# Antibody replacements against the HMA domain of a bacterial metal pump

The target is the HMA domain of the zinc/cadmium/lead-transporting P-type ATPase from Escherichia coli.

Target sequence: TRYSWKVSGMDCAACARKVENAVRQLAGVNQVQVLFATEKLVVDADNDIRAQVESALQKAGYSLR

Starting antibody Fv, with heavy (HC) and light (LC) chains each numbered sequentially: VH: EVQLVQSGAEVKKPGASVKVSCKASGYTINDYIHHWVRQAPGQGLEWIGGIDAEYGQAYYRRKFQGRVTMTADTSTSTVYMELSSLRSEDTAVYYCAREDYDTDDFESYIAYWGQGTLVTVSS VL: DVQVTQSPSSLSASVGDRVTITCRSSQSVEDKNGDNYLSWYLHKPGKAPQLLIYDASKRASGVPDRFSGSGSGTDFTLTISSLQPEDFATYYCLQDMYTPYTFGQGTKVEIK

Every structure and binding outcome here is a computed prediction, and none has been measured.

## LC Y37->F and LC M97->Y

This double mutant ranks worse than the starting design, which remains the baseline. Originally, LC Y37 hydrogen bonds to target K18, while LC M97 rests on target C12 and makes backbone hydrogen bonds with A13 and A14. Phenylalanine lacks the bonding hydroxyl, but the mutant's pose is too uncertain to show what changes.

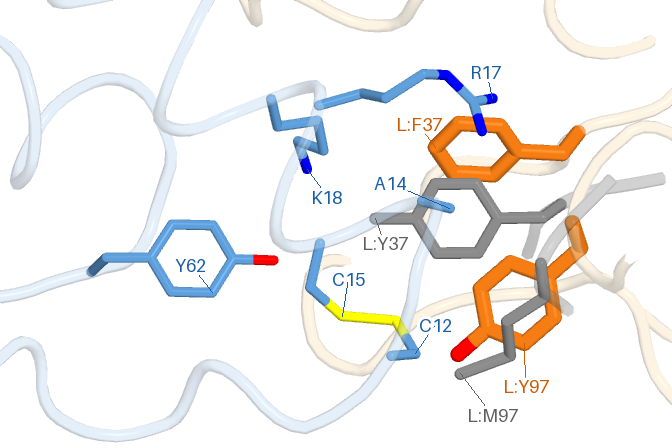
LC Y37->F and M97->Y near target C12, A14 and K18, with old side chains gray, new ones orange and target residues blue. Only one of the repeated predictions is pictured each time, with dashes for its possible hydrogen bonds; the text follows the consensus of the predictions, so the two can differ.

## LC K32->F and LC Y37->Q

These two CDR-L1 replacements rank far worse. LC K32 only grazes target G9, whereas LC Y37 contacts both target A14 and K18. Losing that ring is a plausible cause, though the model cannot place the mutant reliably and either replacement could be responsible.

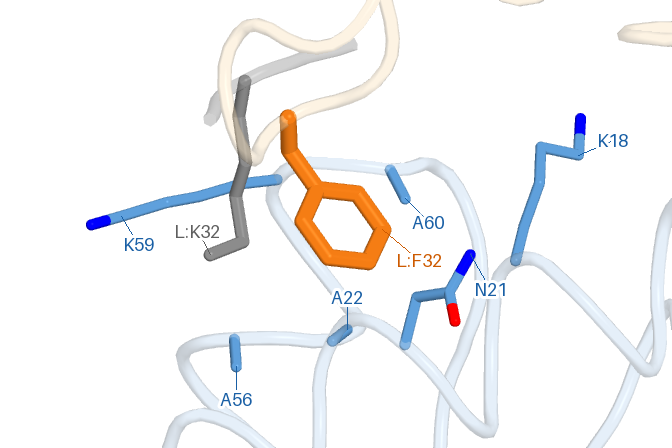
LC K32->F, with the old binder overlaid on the new pose, near target K18, N21 and K59.

## HC I33->H

With histidine at this CDR-H1 position, the modelled interaction gets much stronger. Isoleucine simply lies against target R17. Histidine keeps that contact and adds hydrogen bonds to target R17 and E20, so a polar ring seems to suit this charged helix face. Although two hydrogen bonds to the target backbone disappear elsewhere, this becomes the baseline.

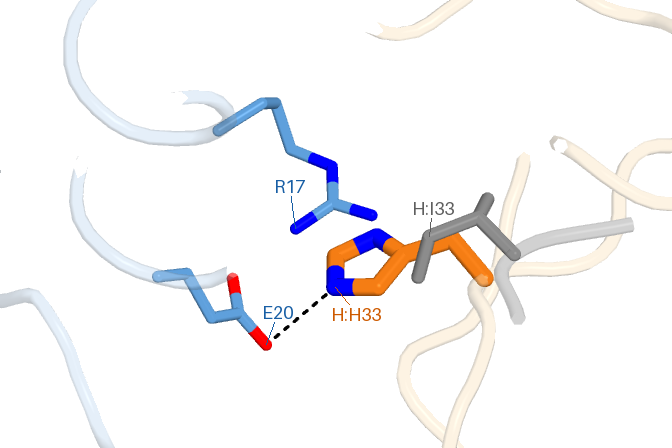
HC I33->H beside target R17 and E20.

## HC D52->K and HC E54->M

Replacing both CDR-H2 acids leaves the ranking about level, and the baseline stays. HC K52 turns a like-charge encounter with target E20 into a salt bridge. HC M54 still touches target Q31 but gives up the salt bridge to R24, which pairs with HC D31 instead. The gains and losses may cancel.

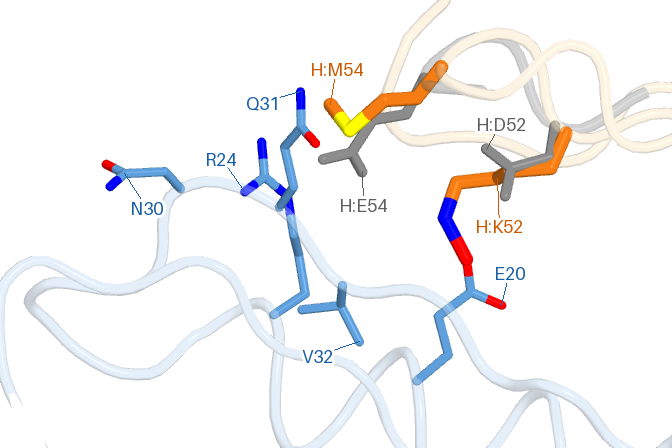
HC D52->K and E54->M near target E20, R24 and Q31.

## HC Q57->V

Valine here is predicted to be harmless, but is not kept. The CDR-H2 glutamine hydrogen bonds to target Q33, while valine finds no lasting partner. The bond from LC Y37 to target K18 also drops out, suggesting that neither bond is essential.

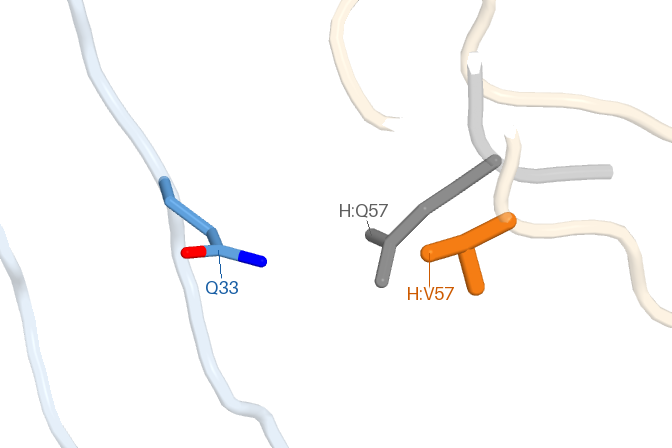
HC Q57->V beside target Q33.

## LC K32->Y

The modelled interaction gets weaker with this CDR-L1 tyrosine. Lysine touches only target G9, whereas the ring lies against G9, D11 and Y62 and hydrogen bonds to the first two. Meanwhile, LC N33 and Y37 lose their bonds to target A60 and K18, respectively. Fitting the ring may disturb the rest of the loop.

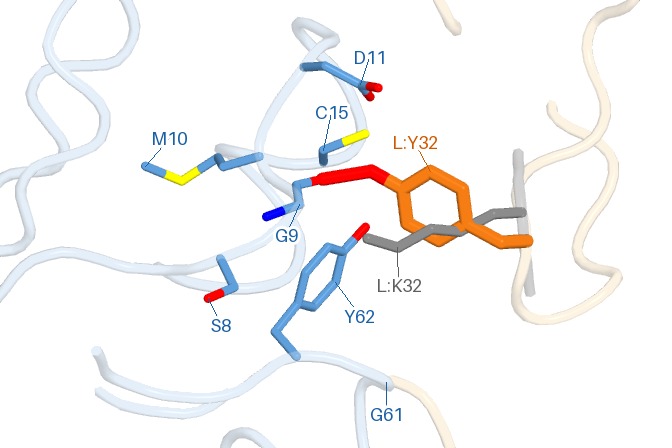
LC K32->Y near target G9, D11 and Y62.

## HC E107->Y and LC Y37->M

This pair ranks about the same as the baseline and is set aside. HC position 107, in CDR-H3, hardly reaches the target with either side chain. LC M37 cannot reproduce the hydrogen bond to target K18, but it nestles against both A14 and K18, which may compensate.

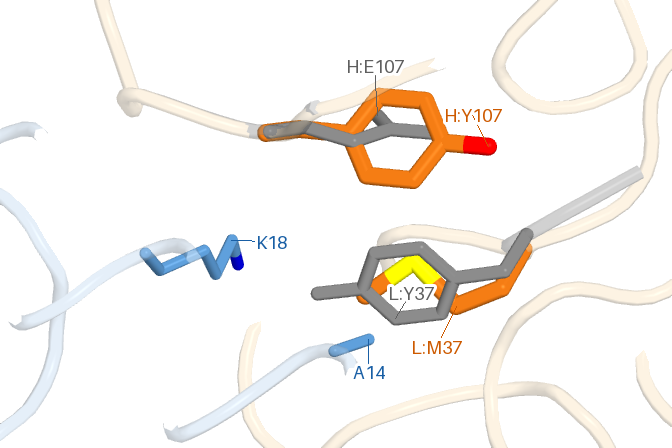
HC E107->Y and LC Y37->M near target A14 and K18.

## HC H33->Y and HC D104->Y

Together, these tyrosines are predicted to be harmful. HC Y33 still bonds to target E20 and leans on R17, but loses the hydrogen bond to R17. HC position 104 only brushes target K59 before and after. That makes position 33 the likelier cause, though removing an acid near a lysine could also matter.

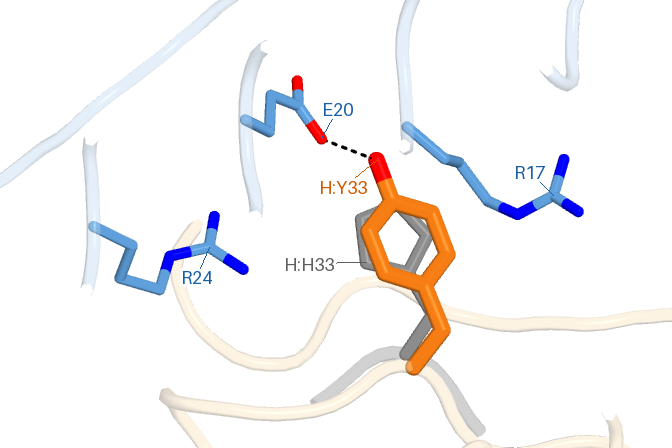
HC H33->Y near target R17, E20 and R24.

## HC H33->T and HC D52->K

The ranking hardly moves for this mutant, so the baseline holds. HC T33 loses histidine's contacts with target R17 and E20, while HC K52 gains a salt bridge to E20. That bridge, along with new bonds from HC Y55 to the target backbone, may cover for the missing histidine.

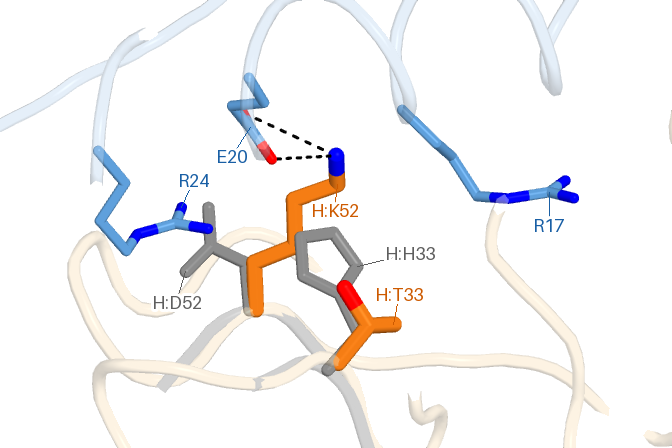
HC H33->T and D52->K near target R17, E20 and R24.

## HC H33->I and HC F106->V

This combination ranks far worse and yields no trustworthy pose. Restoring isoleucine undoes the earlier helpful replacement. In CDR-H3, HC F106 spans target K18, N21, A22, Q25 and A60, a surface that valine is probably too small to cover. Its share of the loss cannot be separated out.

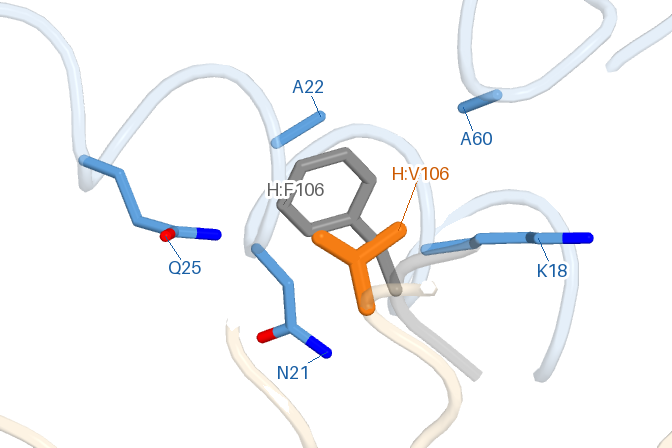
HC F106->V near target K18, N21, A22, Q25 and A60.

## HC Y55->V and HC F106->Y

These replacements are predicted to be helpful, and both enter the baseline. HC Y106 keeps phenylalanine's contacts across the target helices and also reaches K59. In CDR-H2, the smaller HC V55 touches target Q31 in place of V32 and Q33, and nearby HC D52 regains a salt bridge to target R24. The benefit could come from wider ring coverage, a better-seated CDR-H2, or both.

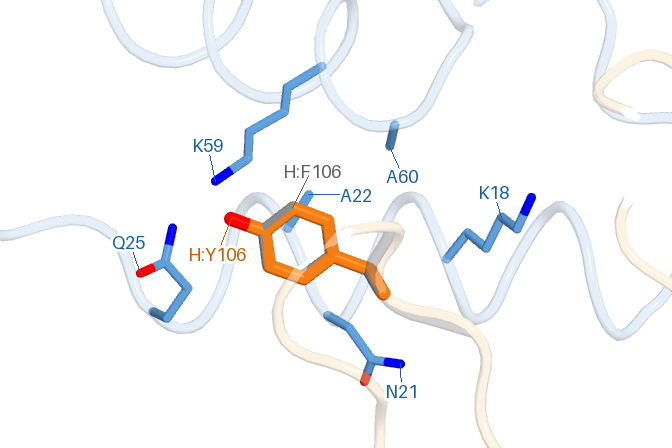
HC F106->Y near target K18, N21, K59 and A60.

## HC E54->Q and LC Y98->N

The mutant with these two amides ranks better and becomes the baseline. HC Q54 trades a salt bridge with target R24 for a hydrogen bond, keeping its links to Q31 and V32. In CDR-L3, LC N98 stays against target C12 and adds a bond to the backbone of A13. A smaller residue may fit more easily at the start of this helix.

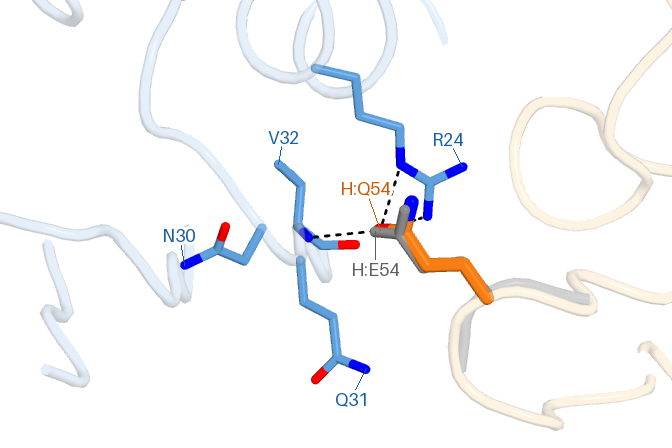
HC E54->Q near target R24, Q31 and V32.

## LC N98->V

Valine makes little difference to the ranking, and asparagine stays. LC V98 loses the contact with target C12 and the hydrogen bond to A13, which it now only skims. Those contacts appear dispensable, although new ones from LC K32 to target G61 and Y62 may offset them.

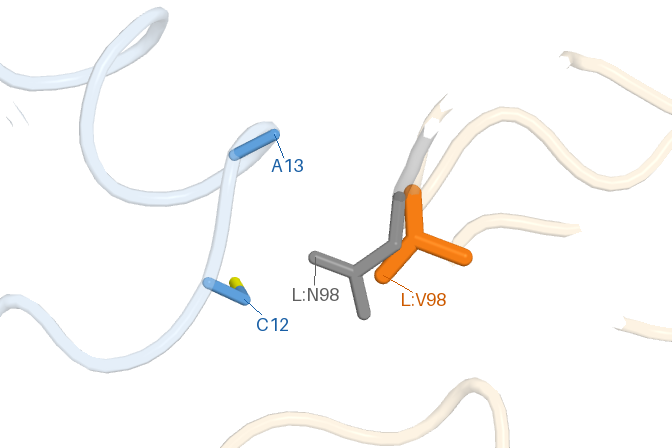
LC N98->V beside target C12 and A13.

## HC Q54->E

Going back to glutamate is predicted to be harmless, and the baseline keeps glutamine. The salt bridge to target R24 returns while the bonds to Q31 and V32 persist. Since either residue serves, the earlier paired gain probably owes more to LC Y98->N, perhaps through removal of the bulky ring.

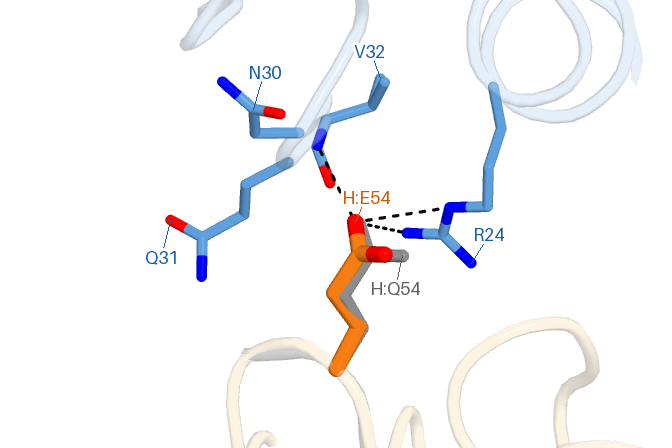
HC Q54->E near target R24, Q31 and V32.

## HC H33->N and LC M97->Y

Here the modelled interaction gets weaker. HC N33 is polar but shorter than histidine, and it loses the hydrogen bonds to target R17 and E20. LC Y97 preserves methionine's contact with target C12 and its backbone bonds to A13 and A14. The contacts point toward position 33, although LC Y97 has now appeared in two lower-ranking mutants.

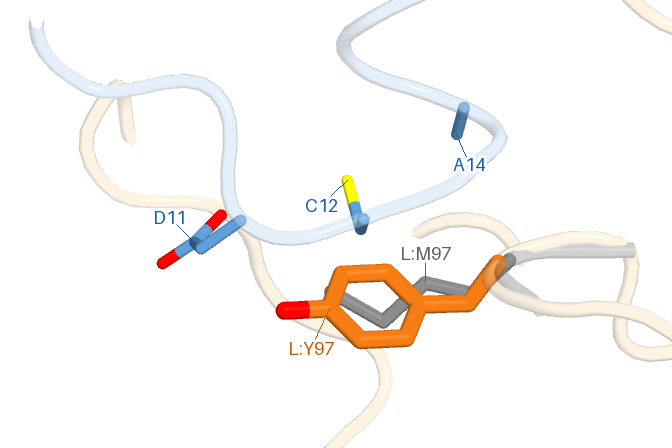
LC M97->Y near target D11, C12 and A14.

## LC D35->M and LC Y37->M

Two methionines in CDR-L1 rank worse than the baseline. Target K18 loses both its salt bridge to LC D35 and its hydrogen bond to LC Y37, and a new bridge from HC E107 apparently falls short of replacing them. LC M37 is tolerated in an earlier pairing, so the likely cost is losing the acid, or both polar partners at once.

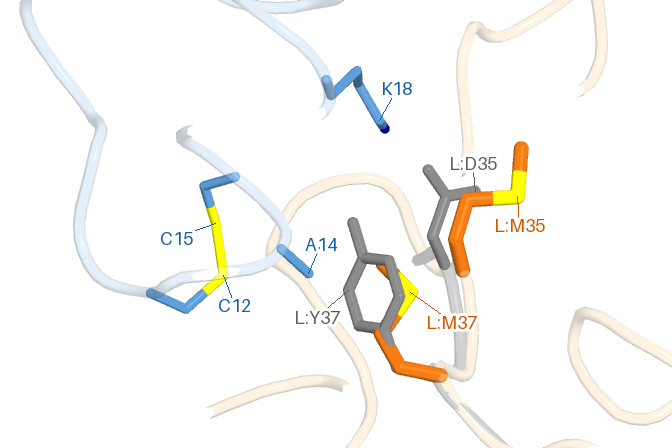
LC D35->M and Y37->M near target A14 and K18.

## HC H33->T

On its own, this threonine is predicted to be harmful. It keeps a hydrogen bond to target R17 but loses the bond to E20 and histidine's snug fit against both. The earlier, neutral threonine mutant also carries HC K52 to engage target E20. That may explain the difference, though the baseline has changed in other ways too.

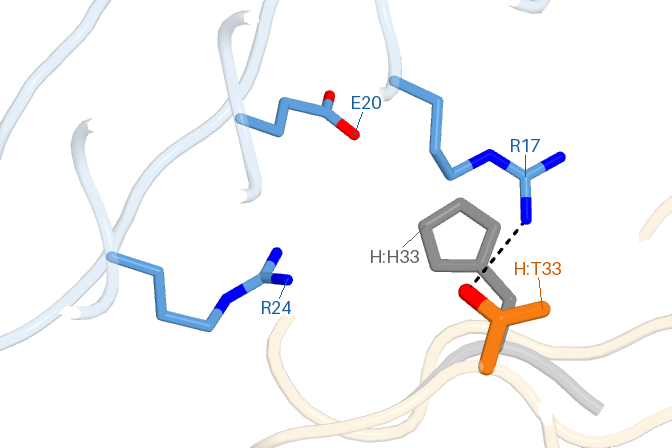
HC H33->T near target R17, E20 and R24.

## The resulting design

The best design carries HC I33->H, E54->Q, Y55->V and F106->Y, plus LC Y98->N. It ranks far better than the start, and its interface is predicted with confidence.

Final sequence: VH: EVQLVQSGAEVKKPGASVKVSCKASGYTINDYHHHWVRQAPGQGLEWIGGIDAQVGQAYYRRKFQGRVTMTADTSTSTVYMELSSLRSEDTAVYYCAREDYDTDDYESYIAYWGQGTLVTVSS VL: DVQVTQSPSSLSASVGDRVTITCRSSQSVEDKNGDNYLSWYLHKPGKAPQLLIYDASKRASGVPDRFSGSGSGTDFTLTISSLQPEDFATYYCLQDMNTPYTFGQGTKVEIK

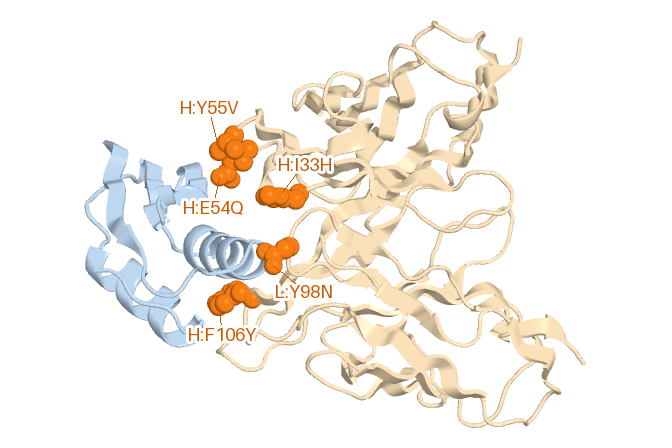
The whole final complex, with the target pale blue, the binder pale orange and side chains that differ from the start as orange spheres.

## What this target wants from a binder

The predictions most clearly favor histidine at HC 33, where one compact ring can hydrogen bond to both target R17 and E20. They also favor an aromatic ring at HC 106 across target K18, N21 and A22, with the best result from tyrosine paired with valine at HC 55.

The favored design meets the target's basic residues with acids: LC D31 and D35 at target K18, HC E99 at target R17, and HC D52 at target R24. Lysine at HC 52 is tolerated in both pairings tried. HC 54 can be glutamine or glutamate. Near target C12, LC 97 supplies backbone hydrogen bonds, and LC 98 seems to prefer a small residue such as asparagine or valine.

The predictions argue against replacing HC H33 without another partner for target E20, stripping polar partners from target K18, or placing an aromatic ring at LC 32, where even added contacts come with a weaker modelled interaction.